# A nanobody against coiled-coil-helix-coiled-coil-helix domain-containing protein 7

The starting design is a nanobody (VHH) that rests against the helices of coiled-coil-helix-coiled-coil-helix domain-containing protein 7 from Cucujiformia, mainly through its CDR1 and CDR3 loops. Every structure and outcome here is a computed prediction, and none comes from an assay.

Target sequence: MLNNEASVKKQKMHDREAEEKNPCLKESNLTSKCFNDNDFDKSKCTVEIENYKLCKSFWFEVQKDRRRRGIKPFMPVLEERDSIKKEFFKKVHG

Starting design: EVQLQASGGGFVQPGGSLRLSCAASGSISRFIMMGWFRQAPGKEREFVSAIDTQGGSDSYYADSVKGRFTISRDNSKNTVYLQMNSLRAEDTATYYCAPLSPSAGRPLESYWGQGTQVTVSS

Co-folded model of the target and the binder:
Amino acid sequence: MLNNEASVKKQKMHDREAEEKNPCLKESNLTSKCFNDNDFDKSKCTVEIENYKLCKSFWFEVQKDRRRRGIKPFMPVLEERDSIKKEFFKKVHG
Amino acid sequence: EVQLQASGGGFVQPGGSLRLSCAASGSISRFIMMGWFRQAPGKEREFVSAIDTQGGSDSYYADSVKGRFTISRDNSKNTVYLQMNSLRAEDTATYYCAPLSPSAGRPLESYWGQGTQVTVSS
């Protein structure tokens, strides 16, 4: 059905726009799901909360470094983000 | 709250194999990444391997274990495994599992379980 196909395409475009704005969208969604599943009891969602905090801190530091070095855009585009994460993972763990 | 329990350690001769298990008290799909770390007496805890637990299949290994160790998961059993082959004396350590931030590359420190001892000696 054409309406179903158009609805799927519109949702995919919105998902991509949300990812572009928030590099921690997956972590944020997992946190929200955990809150909804547990009557907003934060003590049952500490894994999701800490994961989200670490993600936000990481991308904040990436933006600071790029701003200091004059590399635009300061928030890396979606296509660069996986390679940036992998490179830092190797630096941390060798 | 979720708890992680590492098991499967033991005594083995050089060249031998062991399979470690990390069982979670809840669904591992709530994590994005799970990993193994190890600590020998008098040394700092070091990274061994990590695996995406949320739908990807990406696996990561420290250079010292590449080609010898294989990480895997079974989400239906809420368990991550570490198959350790061609074991060496240098692999002797307590092995721990923990969730990892894939962006920061850091373990979530609050979730270290008890480790499992691996001893490789002739």
């Amino acid at each position: 059905m054409l309406n179903n196909e158009a609805s799927v395409k519109k949702q995919k475009m919105h998902d991509r726009e949300a990812e572009e704005k928030n590099p921690c969208l997956k972590e944020s969604n997992l946190t929200s799901k955990c809150f909804n599943d547990n009557d907003f009891d934060k003590s049952k969602c500490t894994v999701e909360i800490e994961n989200y905090k670490l993600c936000k801190s990481f991308w904040f530091e990436v933006q600071k470094d790029r701003r200091r070095r004059g590399i635009k855009p300061f928030m890396p585009v979606l296509e660069e983000r996986d390679s940036i994460k992998k490179e830092f993972f190797k630096k941390v763990h060798g | 709250e979720v708890q992680l329990q590492a098991s499967g350690g033991g005594f083995v001769q050089p060249g031998g194999s062991l399979r470690l298990s990390c069982a979670a008290s809840g669904s591992i799909s709530r994590f994005i990444m799970m990993g193994w770390f190890r600590q020998a007496p008098g040394k700092e805890r070091e990274f061994v391997s990590a695996i995406d637990t949320q739908g990807g299949s990406d696996s990561y290994y420290a250079d010292s274990v590449k080609g010898r160790f294989t990480i895997s998961r079974d989400n239906s059993k809420n368990t991550v495994y570490l198959q350790m082959n061609s074991l060496r004396a240098e692999d002797t350590a307590t092995y721990y599992c923990a969730p990892l931030s894939p962006s920061a590359g850091r373990p979530l420190e609050s979730y270290w379980g008890q480790g499992t001892q691996v001893t490789v000696s002739s």

Residues are numbered sequentially along each chain, without an antibody numbering scheme. CDR3 lies along the target helix bearing V47, E50, L54 and F58. In CDR1, R30 forms a salt bridge with target E48, while I32 reaches target K26, E27 and L30. The binder's M33, F47 and Y60 gather around target F89, and its E1 hydrogen-bonds to target T46.

Each step makes one or two mutations in the template, the best design so far, and is compared with it.

## CDR3 along the target helices

Step 1 is L100A/A104F. Both original residues make only glancing contact, L100 with target N51 and H93, and A104 with target L54 and F58. Our model estimates that the pair diminishes binding, so the template stays. The variant cannot be placed reliably on the target. L100 may support the loop, or phenylalanine may be too bulky at 104.

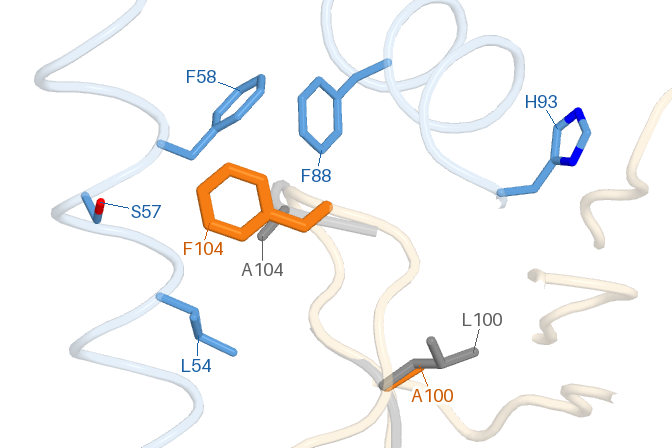
A104F and L100A near target L54, S57, F58, F88 and H93, with old side chains in gray, new ones in orange and target residues in blue. Throughout, dashed lines are the polar contacts of just the one model drawn; the discussion ignores those that don't recur across predictions.

Step 2, S101L, replaces a serine that rests against target L54. Binding-wise, the variant is predicted to be essentially unchanged, and it is not adopted. Leucine reaches target E50 and N51 as well as L54, but the binder's Y111 loses its hydrogen bond to target T46, and its D58 comes near the like-charged target D82. Gains and losses may cancel.

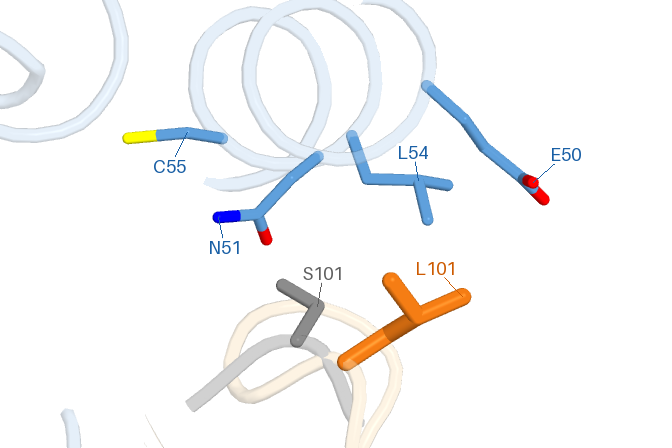
S101L beside target E50, N51, L54 and C55.

Step 3, L100S/S103R, changes the lightly engaged L100 and a serine nestled against target C55, F58 and K85. Applied to this binder, the pair is expected to yield a far looser binder, and the template stands. No dependable pose emerges. A long, positive arginine may fit poorly beside target K85, though the loss of L100 could also be responsible.

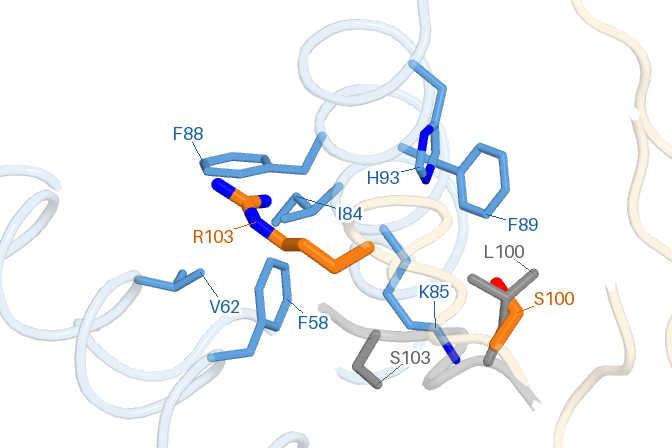
S103R and L100S, with the variant laid onto the earlier pose, near target F58, K85, F88, F89 and H93.

Step 4 is S101H/Y111F. S101 touches target L54, while Y111 lies against target V47 and hydrogen-bonds to its backbone and to T46. With these mutations, the template is predicted to be outperformed, and the variant takes its place. H101 hydrogen-bonds to target E27 and contacts N51 and C55. F111 gives up the hydrogen bonds but sits against target T46 and V47. Histidine may supply a polar link that serine and leucine do not, although either mutation could account for the gain.

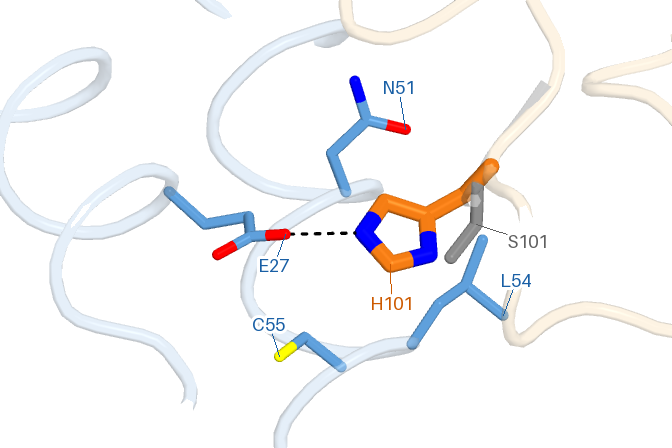
S101H among target E27, N51, L54 and C55.

## CDR1 and the CDR3 tip

Step 5 is R30I/F31M. Besides its salt bridge to target E48, R30 hydrogen-bonds to the backbone of target K44, and F31 leans on target V47. The variant's predicted affinity falls sharply, so the template is kept. The model finds no convincing placement. Isoleucine can make neither of arginine's polar interactions, a plausible cause, though F31M may contribute.

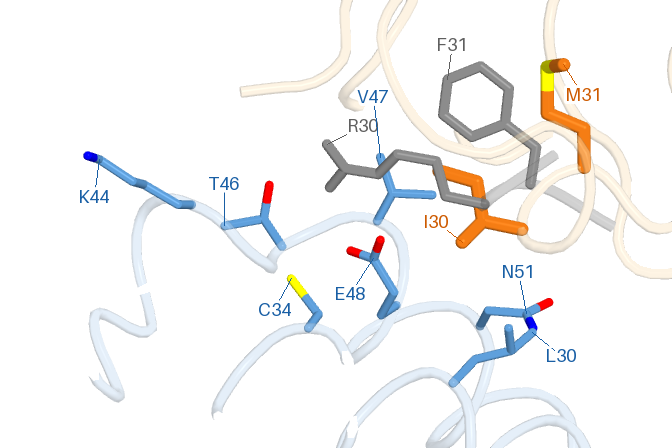
R30I and F31M near target L30, K44, T46, V47, E48 and N51.

Step 6 is P102K/F111N. P102 only brushes target K85, F88 and F89, and F111 covers target T46 and V47. With this pair, the modelled binder holds the target much less firmly, and both mutations are discarded. Its position is uncertain. Removing proline may loosen the loop, and asparagine offers little nonpolar surface to target V47.

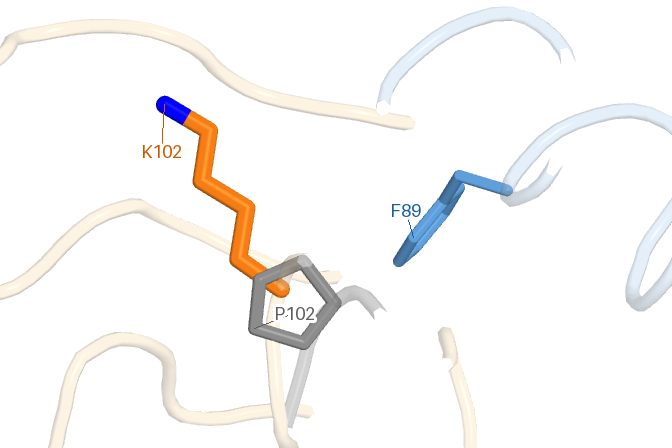
P102K beside target F89.

Step 7, S103A/A104G, trims two CDR3 residues that touch target F58 and L54, respectively. Our model estimates that this boosts binding, and the variant becomes the template. A103 meets target F58 and K85, while G104 has only faint contacts. Nearby, the binder's G105 regains a backbone hydrogen bond to target H93 that was lost in step 4, R106 reaches target L54, and L108 adds target N51. A smaller, more flexible tip may let the whole loop settle closer.

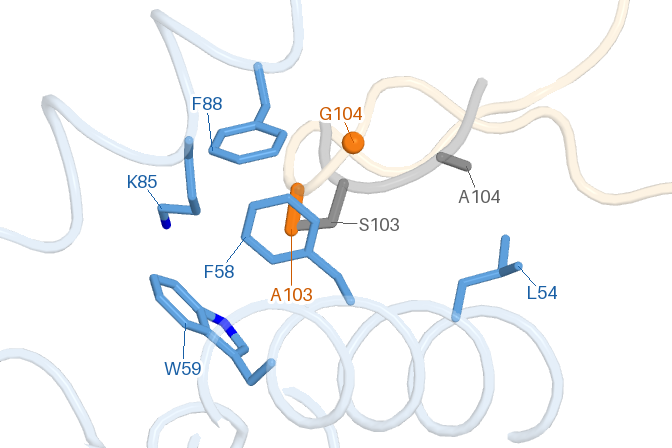
S103A and A104G near target L54, F58, W59, K85 and F88.

Step 8 is R30L/A103L. R30 ties into target K44 and E48 and touches V47, while A103 sits by target F58 and K85. Binding-wise, the variant is predicted to be severely impaired, and the template remains. No trustworthy pose is found. The salt bridge is again impossible, and leucine may also crowd the site at 103.

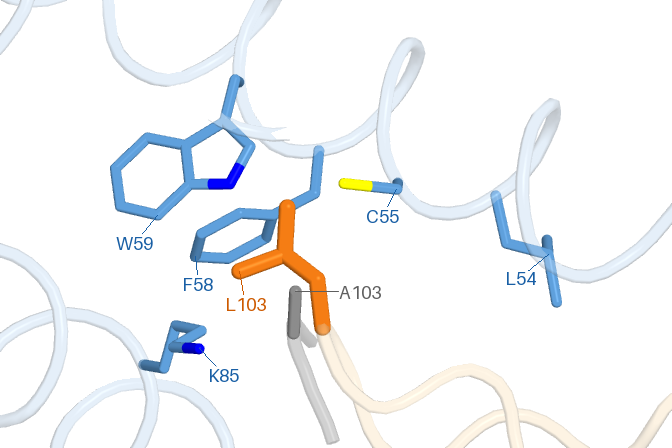
A103L, with the variant laid onto the earlier pose, near target L54, C55, F58, W59 and K85.

## The contacts around target V47 and E50

Step 9 is G104D/L108E. G104 skims target F58, V92 and H93, whereas L108 lies across target V47, E50, N51 and L54. The pair is computed to yield a much looser binder and is set aside. The complex has no well-defined arrangement. Glutamate at 108 would bring negative charge to a partly nonpolar patch beside target E50, and aspartate would restrict the backbone freedom at 104.

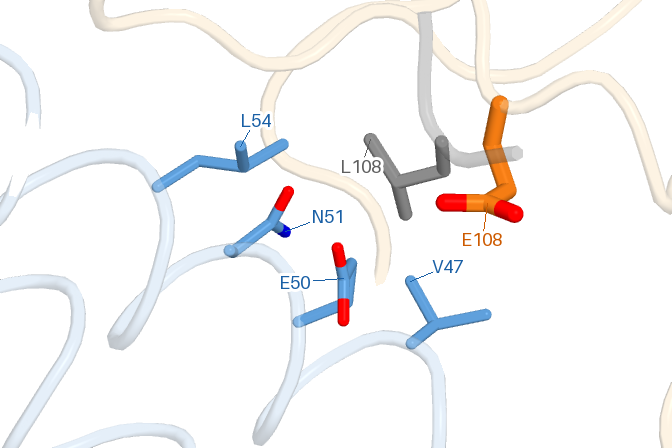
L108E near target V47, E50, N51 and L54.

Step 10, R30M/S110G, replaces the arginine paired with target E48 and a serine that hydrogen-bonds to target E50. Here the template is predicted to remain by far the better binder. The pose shifts: M30 touches target E48 and N51, with a backbone hydrogen bond to N51, while G110 has no lasting contact. The binder's I32 also leaves target E27 and N51. Methionine has much of arginine's reach without its charge, which suggests that charge matters, although the serine's bond disappears too.

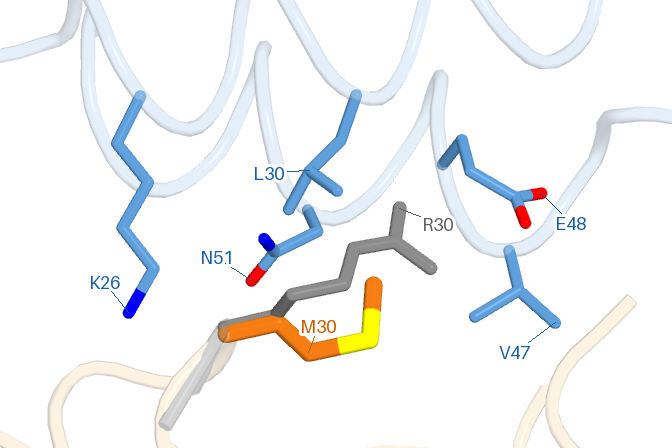
R30M, with the old binder laid onto the new pose, near target K26, L30, V47, E48 and N51.

Step 11 is A103M/F111Y. A103 contacts target F58 and K85, and F111 now touches target T46, V47 and E50. The variant's computed affinity decreases, leaving the template in place. M103 is accommodated and extends to target F88, but Y111 retains only V47. Hydrogen bonds from the binder's E1 to target T46 and from R30 to the K44 backbone vanish. The restored hydroxyl or the longer side chain at 103 may disturb how the binder sits.

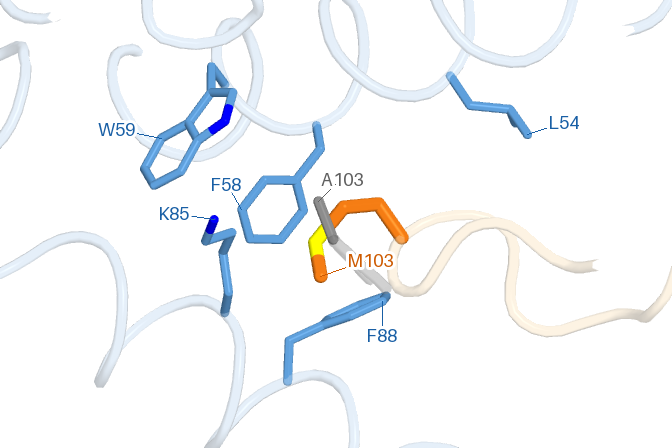
A103M among target L54, F58, W59, K85 and F88.

Step 12 is L108T/E109D. L108 spans the target patch from V47 to L54, and the E109 backbone hydrogen-bonds to target E50. With these shorter residues, the binder is expected to hold the target less firmly, so neither is kept. Both lose steady contact, and the binder's R106 parts from target L54. Threonine is probably too small and polar to cover the patch as leucine does.

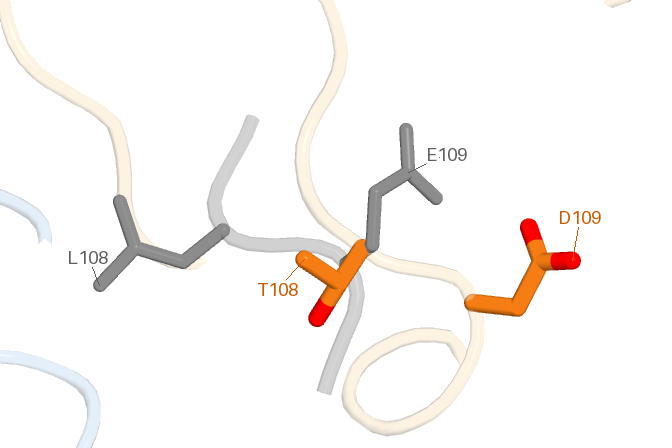
L108T and E109D, with the old binder laid onto the new pose and no target residue close enough to be drawn.

## CDR2, the CDR3 flank and target F89

Step 13 is Q54G/G104T. The binder's Q54, in CDR2, hydrogen-bonds to target K26, and G104 makes little contact. Our model estimates that the pair greatly diminishes binding, and the template is retained. G54 no longer engages the target, and T104 only grazes target V92. The binder's A103 and R106 lose target K85 and L54, respectively. A branched residue at 104 may distort the tip, adding to the cost of the missing CDR2 bond.

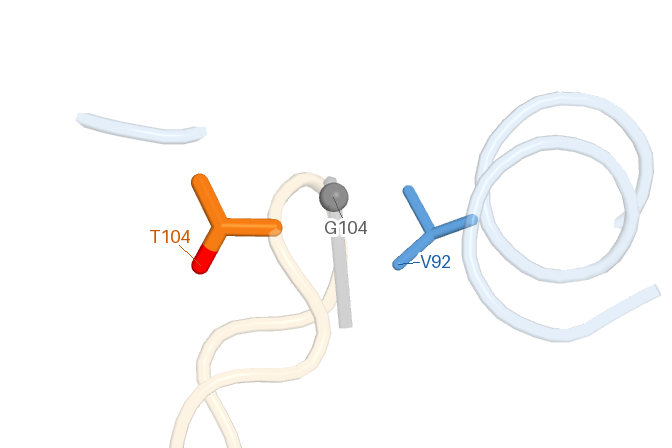
G104T, with the old binder laid onto the new pose, beside target V92.

Step 14, E109P, changes the glutamate whose backbone hydrogen-bonds to target E50. Binding-wise, the variant is predicted to be improved, and it becomes the template. Proline rests against E50 in place of that bond, with no other contact changes. It may stiffen the loop in a useful shape, and it removes a negative charge near an acidic target residue.

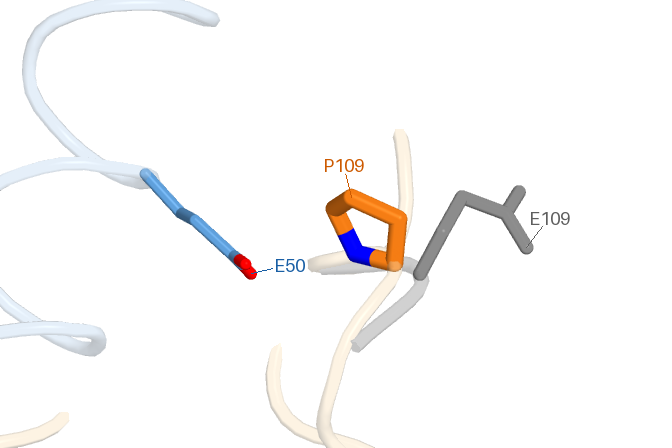
E109P beside target E50.

Step 15 is I32L/F111I. I32 contacts target E27 and N51, and F111 contacts target T46 and V47. The pair is expected to yield a binder roughly equivalent to the template, which stays. L32 keeps both neighbors and I111 keeps V47, though the binder's E1 loses a hydrogen bond to the T46 backbone. Both positions appear to tolerate a similar nonpolar side chain.

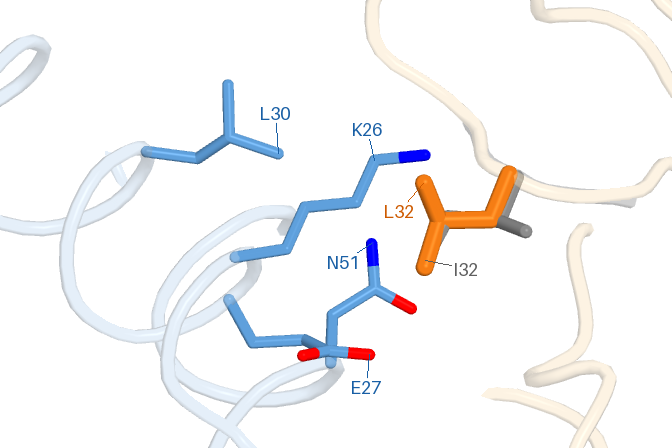
I32L near target K26, E27, L30 and N51.

Step 16, M33A, shortens a CDR1 methionine that lies against target F89. The template is predicted to be the better binder and is kept. Alanine makes no stable contact, and the binder's Q54 loses its hydrogen bond to target K26. Methionine's length probably lets it cover the aromatic ring and help seat the binder.

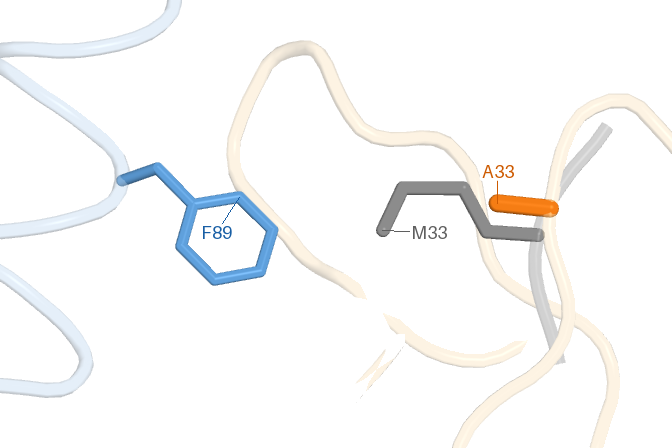
M33A beside target F89.

## The whole interface

The best design carries S101H/S103A/A104G/E109P/Y111F, all in CDR3. It is predicted to bind far better than the starting design, with a confidently modelled interface.

Final design: EVQLQASGGGFVQPGGSLRLSCAASGSISRFIMMGWFRQAPGKEREFVSAIDTQGGSDSYYADSVKGRFTISRDNSKNTVYLQMNSLRAEDTATYYCAPLHPAGGRPLPSFWGQGTQVTVSS

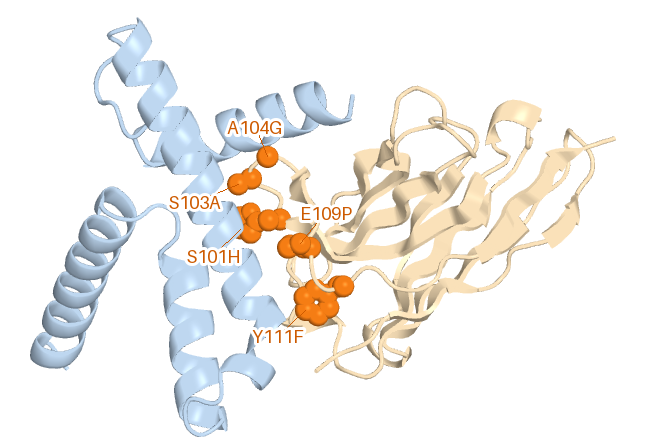
The final complex, with the target in pale blue, the binder in pale orange and side chains that differ from the start as orange spheres.

The predictions favor polar anchors around nonpolar contacts. The binder's R30 pairs with target E48 and the K44 backbone, H101 bonds to target E27, Q54 to target K26, and S110 to target E50. Leucine at 108 covers the target helix from V47 to L54, phenylalanine or isoleucine at 111 meets target V47, and M33 joins F47, Y60 and L100 around target F89. Within CDR3, the model prefers a small tip of A103 and G104, and proline at 109.

The predictions argue against nonpolar replacements for R30, larger residues at 103 and 104, polar ones at 108, asparagine at 111, and shortening L100 or M33. Most of these preferences come from paired mutations and remain inferences. The clearest evidence from single mutations favors proline at 109 and keeping methionine at 33.